The target is a NUDIX domain-containing protein from Bacteroidota, and the binder is a 63-residue minibinder.

Target sequence: MEIKKFNIRVYGIVIHNKHVLLTDEFRLGMRMTKFPGGGLEFGEGTAHCLEREFREEIGQNIEIKEHIYTTDFFQPTRLLAEPQQLISIYYRVELRDYQRVPVSKKAFDFRELKEGVQSFRWIPLVDLKKETLTFPIDQKVIDIIKEKYFDEGSQV

Starting binder, the first parent sequence: QDREREDGMTPEEKERYKELRERYKELSKRLKEALKRTGNDNDDPEVQAIMAEMSEIARQLMY

Structure prediction before any mutation:
């Protein structure tokens, strides 16, 4: 069971009014909480990947700002029979219209529990914790996000 | 040949991951059936119980 595949994920960190945007999803029979984004496809760069994902999931064109973090540790996934090595890439993203994001106040607010359903929500940056995100690969970036964008003296 | 890799597993770990994947696959089938019976009811107690076990297994398979 040797890992022979990469799975490169690209995520947008959207911060507005000291809140961060999360997506709740149902995939592979489980509920999960992630940052908005998805898998890099062949024939696109990471910027195009984010633009595509945000257009598909949120319905907006975006402005991609600074790179925040690319995972620098080994992170496997063994959920599928063919294991993969994950790399996650995080950019700060600005939306065209923050008021038009189709959000819920409730976690996992799905009308129908079906593969690929999503529901977006804002949470205060103070409430963003390692336990908020389902997958371990997202835990390290949380400290970076909070140090960089949450502080009484910091500019965002 | 024998370079340092971080993806090495003991025979015990390999067997445990195999068992977790088989259990996950079984639960996925049961979830599919439960969703059909309940009309995709996210709040159904059986659906919730199956998803909770699948989530715990997925956590163990994703580190």

Both the complex structures and the binding effects described here were computed, and nothing was measured in a lab.

The first variant changed leucine 61 to phenylalanine. Leu61 sat in the binder's second helix, where its side chain lay against the target's Arg78 and Leu79 and its backbone hydrogen-bonded to the backbone of Arg78. The substitution was predicted to diminish binding, so the parent sequence stayed as it was. No reliable placement emerged for Phe61, so its contacts can't be read. Phenylalanine is also nonpolar, which makes its larger, flat ring the likelier problem.

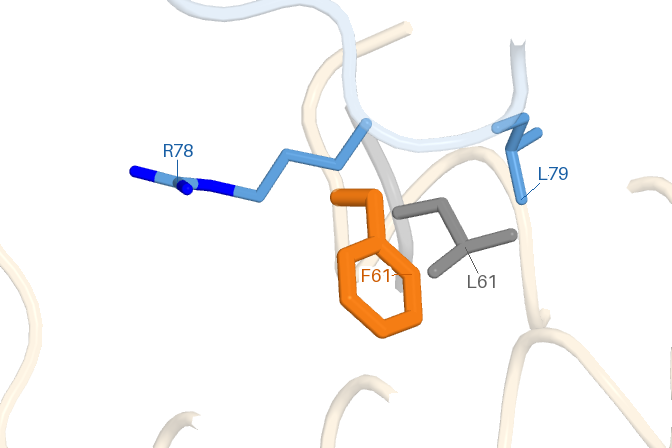
Leucine 61 to phenylalanine in close-up, with the old side chain gray, the new one orange, and the target's Arg78 and Leu79 blue. Dashes in these pictures mark polar contacts in a single prediction; only those that persist from model to model count as bonds in the text.

Next came asparagine 42 to aspartate, in the loop between the binder's helices. Asn42 rested against the target's Leu113. This variant, too, was predicted to diminish binding, and it was dropped. The model didn't settle on a dependable position for Asp42. The two side chains are nearly the same size, so the added negative charge, or the loss of the neutral amide, is the probable cause.

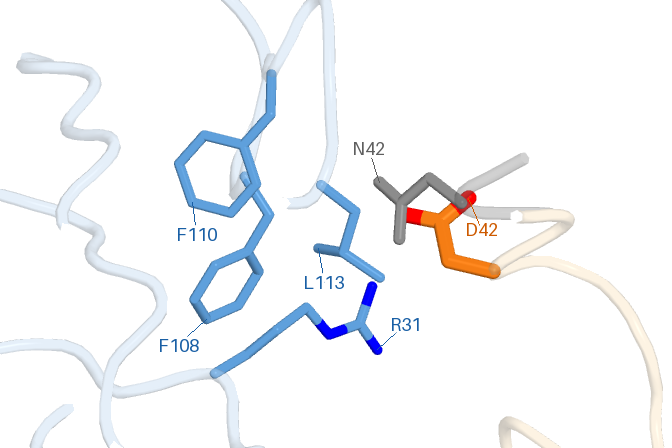
Asparagine 42 to aspartate, shown with the target's Arg31, Phe108, Phe110 and Leu113.

In the same loop, another variant took asparagine 40 to glutamate. Asn40 touched the target's Glu112 and hydrogen-bonded to it. Predicted binding was essentially unchanged, and the parent sequence was retained. Glu40 ended up near Glu112, putting two negative charges close together. That would normally be expected to cost something, and the contacts don't show what made up for it.

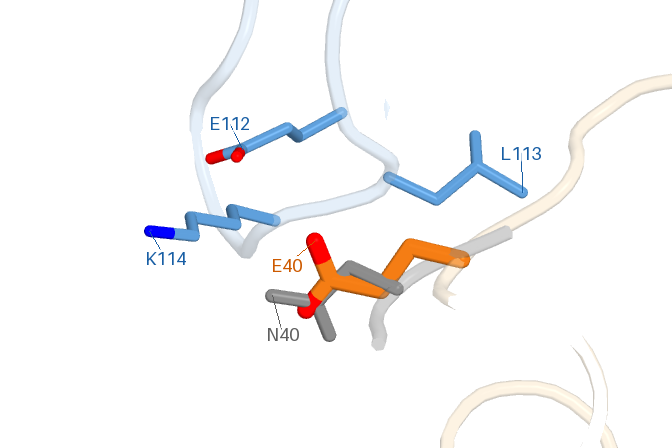
Asparagine 40 to glutamate, with the target's Glu112, Leu113 and Lys114 drawn.

Position 61 came up again, this time as leucine 61 to glutamine. The parent still had Leu61 against the target's Arg78 and Leu79, with its backbone paired to that of Arg78. Glutamine was predicted to diminish binding, and the parent sequence carried on unaltered. The modelled contacts of Gln61 were too uncertain to interpret. A polar side chain is probably a poor replacement for a nonpolar one beside Leu79.

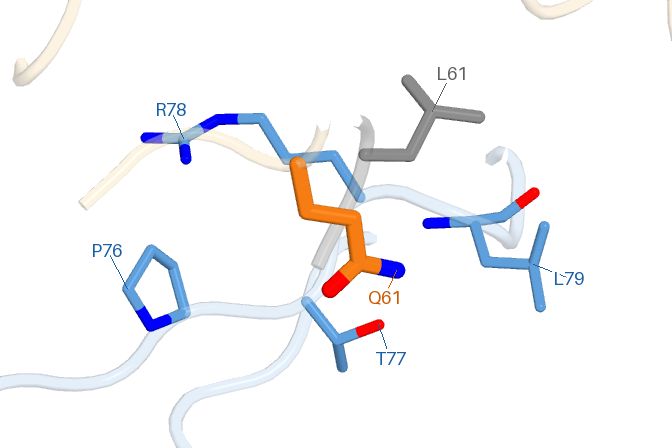
Leucine 61 to glutamine, the variant laid onto the earlier design's pose, with the target's Pro76, Thr77, Arg78 and Leu79.

Asparagine 42 to leucine tested the opposite chemistry to aspartate at that loop position, again starting from an Asn42 that sat against the target's Leu113. You might expect leucine to like a leucine neighbor, yet the substitution was predicted to diminish binding and was not kept. Leu42 had no trustworthy pose. Leucine can't hydrogen-bond through its side chain, and aspartate carries a charge, so both results fit a preference for asparagine's neutral, polar amide.

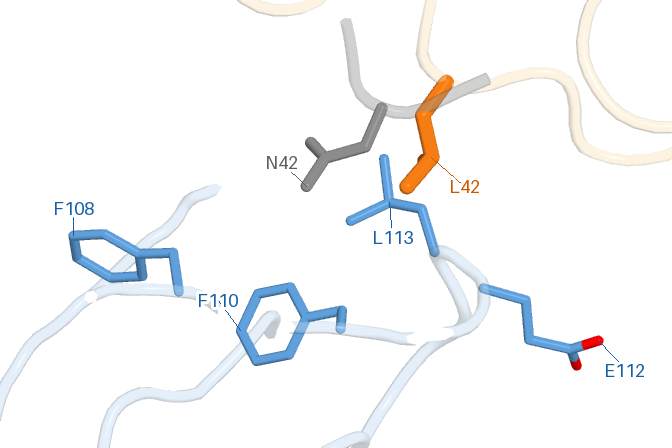
Asparagine 42 to leucine, near the target's Phe108, Phe110, Glu112 and Leu113.

The following variant changed tyrosine 63 to glutamine at the binder's C-terminal end. Tyr63 made only light contact with the target's Gln75, Pro76, Arg78 and Pro136. The prediction put binding about level with the parent sequence, which therefore stayed in place. Gln63 could not be positioned with confidence. Since the tyrosine had little contact to lose, a neutral result is unsurprising.

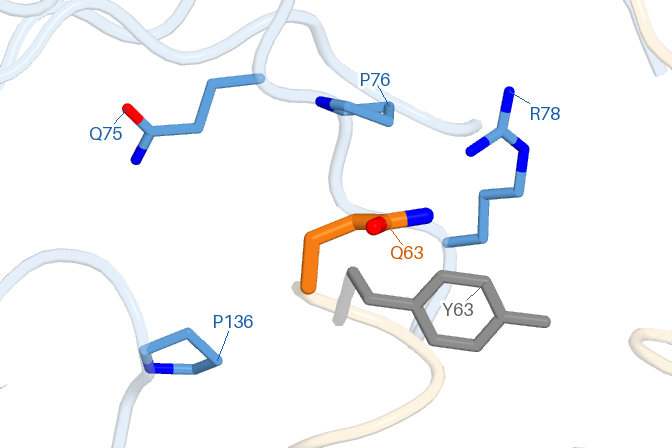
Tyrosine 63 to glutamine, with the target's Gln75, Pro76, Arg78 and Pro136.

Arginine 59 to asparagine was a substitution in the second helix, at a residue that only grazed the target's Thr134. It was predicted to diminish binding, and Arg59 was restored. The pose of Asn59 was not clear enough to describe. Asparagine is shorter and lacks arginine's positive charge, so lost reach may be part of the answer, though such a light contact doesn't fully explain the drop.

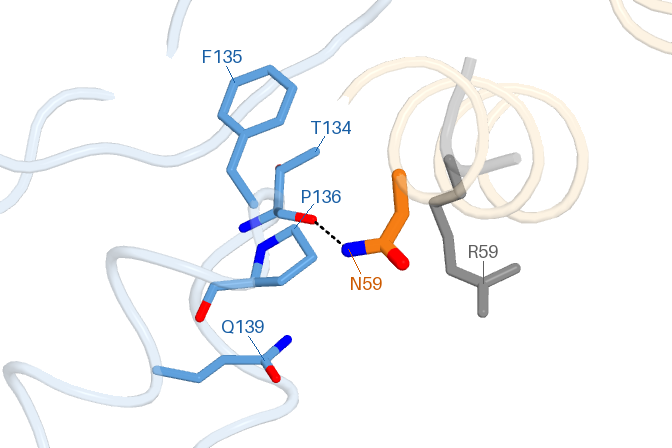
Arginine 59 to asparagine, with the target's Thr134, Phe135, Pro136 and Gln139.

In the first helix, arginine 21 was changed to phenylalanine. Arg21 had slight contact with the target's Arg78, Leu79 and Leu80. Here again the computed effect was to diminish binding, and the variant was set aside. No firm contacts could be assigned to Phe21. The swap removed a charged side chain capable of hydrogen bonding, which may have mattered, but the parent's weak contacts don't settle it.

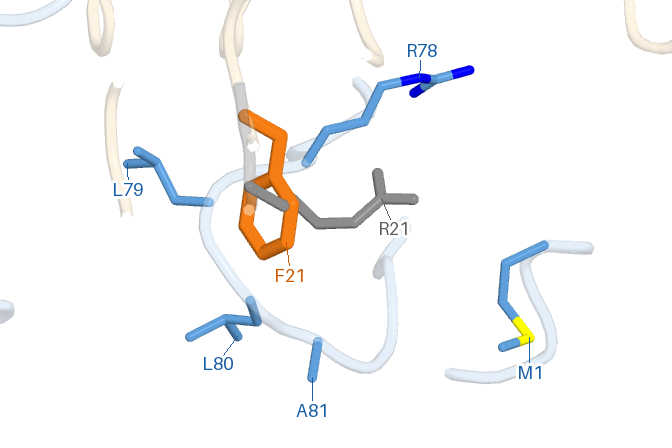
Arginine 21 to phenylalanine, with the target's Met1, Arg78, Leu79, Leu80 and Ala81.

A further variant at position 61 was leucine 61 to asparagine, replacing the same contacts with the target's Arg78 and Leu79. It was predicted to diminish binding, and leucine stayed. As before, the new side chain had no dependable pose. Asparagine is both shorter and more polar than leucine, so it probably gives up nonpolar contact. Taken with phenylalanine and glutamine, this suggests that position 61 is particular about size as well as polarity.

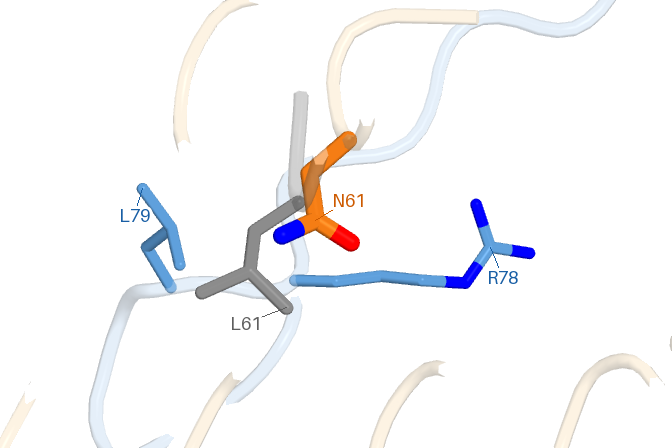
Leucine 61 to asparagine, with the target's Arg78 and Leu79.

Serine 55 to leucine was a change in the second helix. Ser55 reached the target's Met30 and Arg31 only lightly. The substitution was predicted to boost binding by a large margin, and it became part of the parent sequence. Leu55 settled against the target's Thr134. Elsewhere, the backbone of the binder's Asp7 gained a hydrogen bond to Arg78, while Asn40 exchanged its hydrogen bond to Glu112 for contact and a backbone-to-backbone hydrogen bond with Leu113. The likely driver is the larger nonpolar side chain, which offers more surface to bury than serine does.

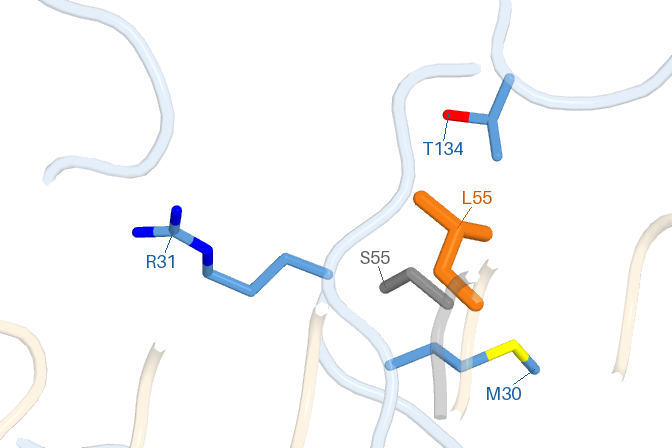
Serine 55 to leucine, with the target's Met30, Arg31 and Thr134.

With Leu55 in place, the next variant took methionine 54 to lysine. Met54, also in the second helix, lay against the target's Gly29. This one was predicted to boost binding, clearly though less dramatically, and the parent sequence now carried Lys54 as well. The lysine side chain kept its contact with Gly29 and hydrogen-bonded to the backbone of Leu28. The neighboring Leu55 also picked up contacts with Met30 and Phe135. A plausible reason is that lysine can satisfy a polar backbone group that methionine cannot.

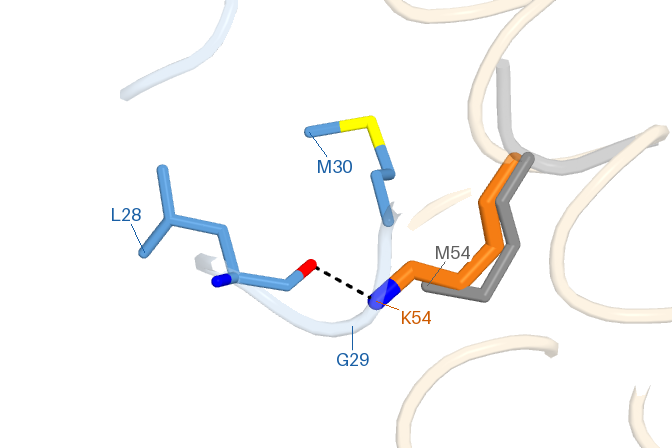
Methionine 54 to lysine, with the target's Leu28, Gly29 and Met30.

Glutamine 48 to aspartate came next, toward the start of the second helix, where Gln48 just brushed the target's Arg31. Predicted binding came out about the same, so glutamine remained. Asp48 did form a salt bridge with Arg31. Asn42 also gained hydrogen bonds, from its backbone to Arg31 and from its side chain to the backbone of Phe110, and Lys54 touched Met30, but Leu55 lost Phe135. A new salt bridge at a surface often pays back little more than the cost of stripping water from the charges, which could account for the flat result.

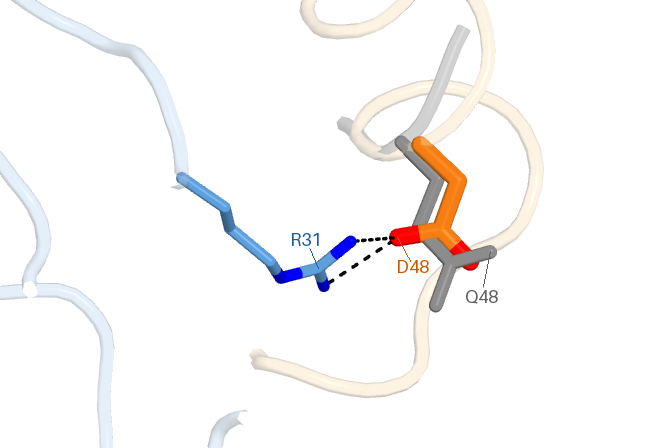
Glutamine 48 to aspartate, with the target's Arg31.

The next variant put a charge at a nonpolar position: leucine 55 to lysine. In the current parent sequence, Leu55 touched the target's Met30, Thr134 and Phe135. The substitution was predicted to diminish binding severely, and Leu55 stayed. Lys55 had no pose worth interpreting. Lysine is long enough to make contact, but its charge is a poor match for Met30 and Phe135, which is the probable reason.

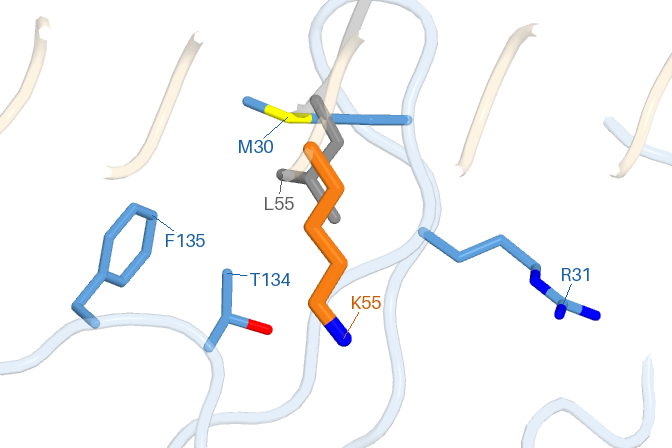
Leucine 55 to lysine, with the target's Met30, Arg31, Thr134 and Phe135.

Methionine 62 to asparagine altered the C-terminal end of the second helix. Met62 lay against the target's Thr77, Phe135 and Pro136, while its backbone hydrogen-bonded to Gln75. The change was predicted to diminish binding by a wide margin, and it was rejected. Asn62 hydrogen-bonded through its side chain to the backbone of Pro76, and through its own backbone to Thr77. Arg21 gained hydrogen bonds to the backbones of Arg78 and Leu80, and Tyr63's backbone gained one to the target's Arg9. Against that, Glu6 and Asp7 lost Phe74, and Leu55 lost Phe135. The new polar contacts apparently didn't replace the nonpolar ones.

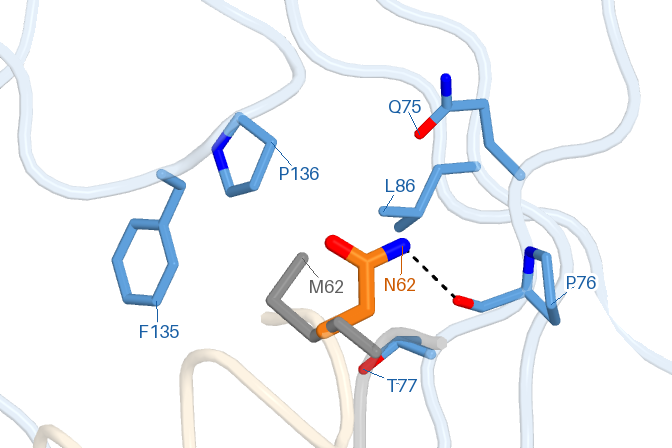
Methionine 62 to asparagine, with the target's Gln75, Pro76, Thr77, Leu86, Phe135 and Pro136.

In the first helix, tyrosine 24 to phenylalanine removed a single hydroxyl group. Tyr24 touched the target's Met30 and Leu79 and hydrogen-bonded to the backbone of Leu28. Despite the loss of that hydrogen bond, the variant was predicted to boost binding, and Phe24 joined the parent sequence. The ring kept both Met30 and Leu79, and Met62 gained contact with Gln75. Phenylalanine is less costly to bury beside nonpolar residues, which probably outweighed the lost hydrogen bond.

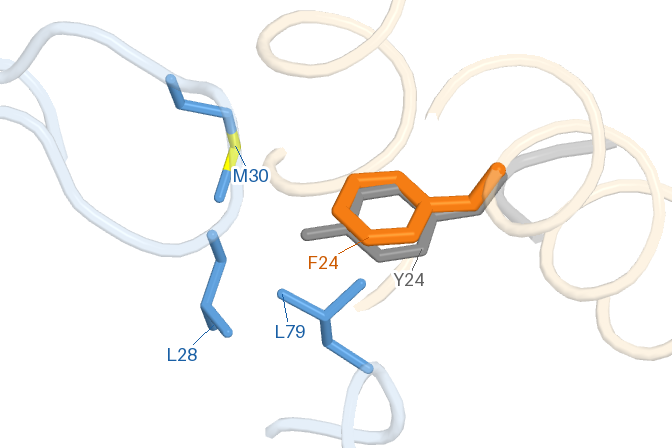
Tyrosine 24 to phenylalanine, with the target's Leu28, Met30 and Leu79.

Tyrosine 63 to glutamine was then repeated in the updated parent sequence, where Tyr63 now rested against the target's Pro136. Once more, binding was predicted to hold steady, and tyrosine was kept. Gln63 had only a faint contact with Arg78, and Met62 lost its contact with Pro136. Two neutral results in different backgrounds suggest that the aromatic ring at this chain end adds little.

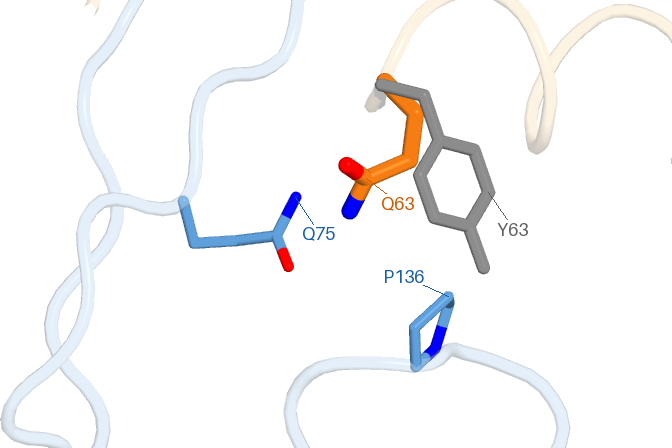
Tyrosine 63 to glutamine in the updated parent sequence, with the target's Gln75 and Pro136.

Methionine 51 to tryptophan was a substitution in the middle of the interface, on the second helix. Met51 touched the target's Phe26, Arg31 and Leu113. The prediction was that tryptophan would greatly diminish binding, so methionine stayed. Trp51 actually kept all three contacts and added Met30. Lys54 and Arg59 gained hydrogen bonds to the backbones of Gly29 and Leu133, respectively, and Phe24 touched Gly29. However, Phe24 lost Leu79, Leu31 lost Gly29, and Leu35 lost Leu113. The bulkier side chain seems to have made its own contacts at its neighbors' expense.

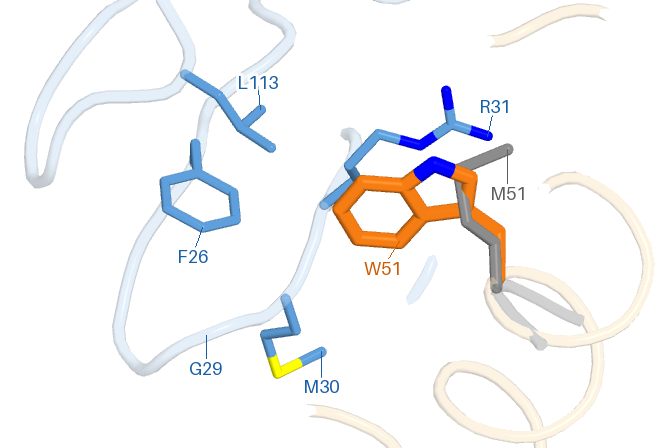
Methionine 51 to tryptophan, the old binder laid onto the new pose, with the target's Phe26, Gly29, Met30, Arg31 and Leu113.

Another tryptophan variant changed asparagine 40 to tryptophan in the loop. Asn40 now touched the target's Glu112 and Leu113 and shared a backbone-to-backbone hydrogen bond with Leu113. The variant was predicted to diminish binding and was discarded. Trp40 made only marginal contact with Leu113, and both Leu35 and Met51 lost that same residue. Tyr63's backbone did gain a hydrogen bond to Arg78. Tryptophan's bulk is the simplest explanation, since the much smaller change to glutamate had been tolerated in the starting design.

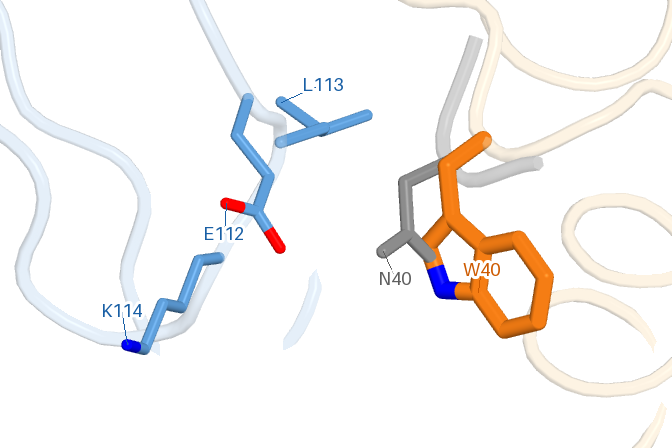
Asparagine 40 to tryptophan, with the target's Glu112, Leu113 and Lys114.

Finally, methionine 62 was changed to histidine. Met62 touched the target's Gln75, Thr77, Phe135 and Pro136, with its backbone hydrogen-bonded to Gln75. Histidine was predicted to diminish binding, though not as drastically as asparagine had, and methionine was retained. The backbone hydrogen bond survived, but the side chain's contacts did not. Tyr63 moved from Pro136 to Met30 and Phe135, which evidently wasn't enough. Histidine is more polar than methionine, so it is likely a weaker partner for Phe135 and Pro136.

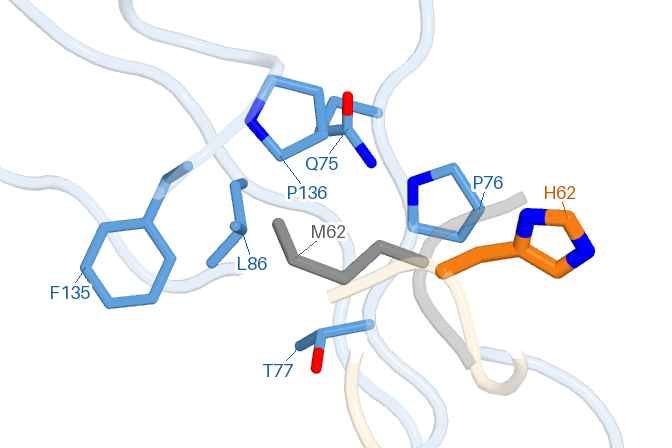
Methionine 62 to histidine, with the target's Gln75, Pro76, Thr77, Leu86, Phe135 and Pro136.

The best design overall was therefore the parent sequence carrying Leu55, Lys54 and Phe24, with a predicted large gain in binding over the starting binder.

Final binder: QDREREDGMTPEEKERYKELRERFKELSKRLKEALKRTGNDNDDPEVQAIMAEKLEIARQLMY

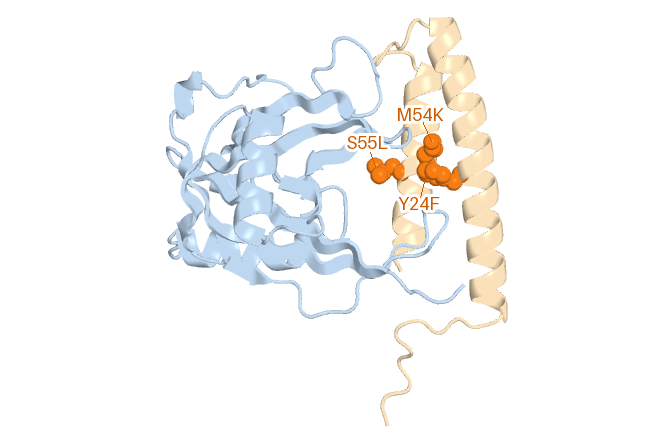
The whole final complex, with the target pale blue, the binder pale orange, and the side chains that differ from the start as orange spheres.

So what does this target want from a binder? The predictions favor a mostly nonpolar face built from both helices. Position 55 carries much of it: leucine suits the patch formed by the target's Met30, Thr134 and Phe135, serine gives too little, and lysine is much worse. Position 24 favors an aromatic ring without a hydroxyl, against Met30 and Leu79. Position 62 wants methionine's flexible, nonpolar side chain near Phe135 and Pro136, and polar replacements there fared badly even when they kept or gained hydrogen bonds.

Fit matters as much as greasiness. Leucine was the best of the four residues seen at 61, and methionine at 51 was far better than tryptophan, so avoid adding bulk where the neighbors are already in contact.

Polar residues belong where the target offers polar partners. Lysine at 54 can reach the backbone of Leu28 while lying along Gly29. Asparagine at 42 is worth keeping, since both a charged and a nonpolar replacement were predicted to be worse; in the final model it hydrogen-bonds to Arg31 and to the backbone of Phe108. Position 40 tolerated glutamate in the starting design but not tryptophan later on, so a modest polar side chain is the safer choice. Arg21 and Arg59 are also best left alone, although each was tested only once, in the starting design, and the reason remains unclear.

Positions 48 and 63 look permissive: a new salt bridge at 48 brought no predicted gain, and losing the tyrosine at 63 brought no predicted loss. They offer room for changes made for other reasons, but the predictions favor putting binding effort into 24, 51, 54, 55, 61 and 62.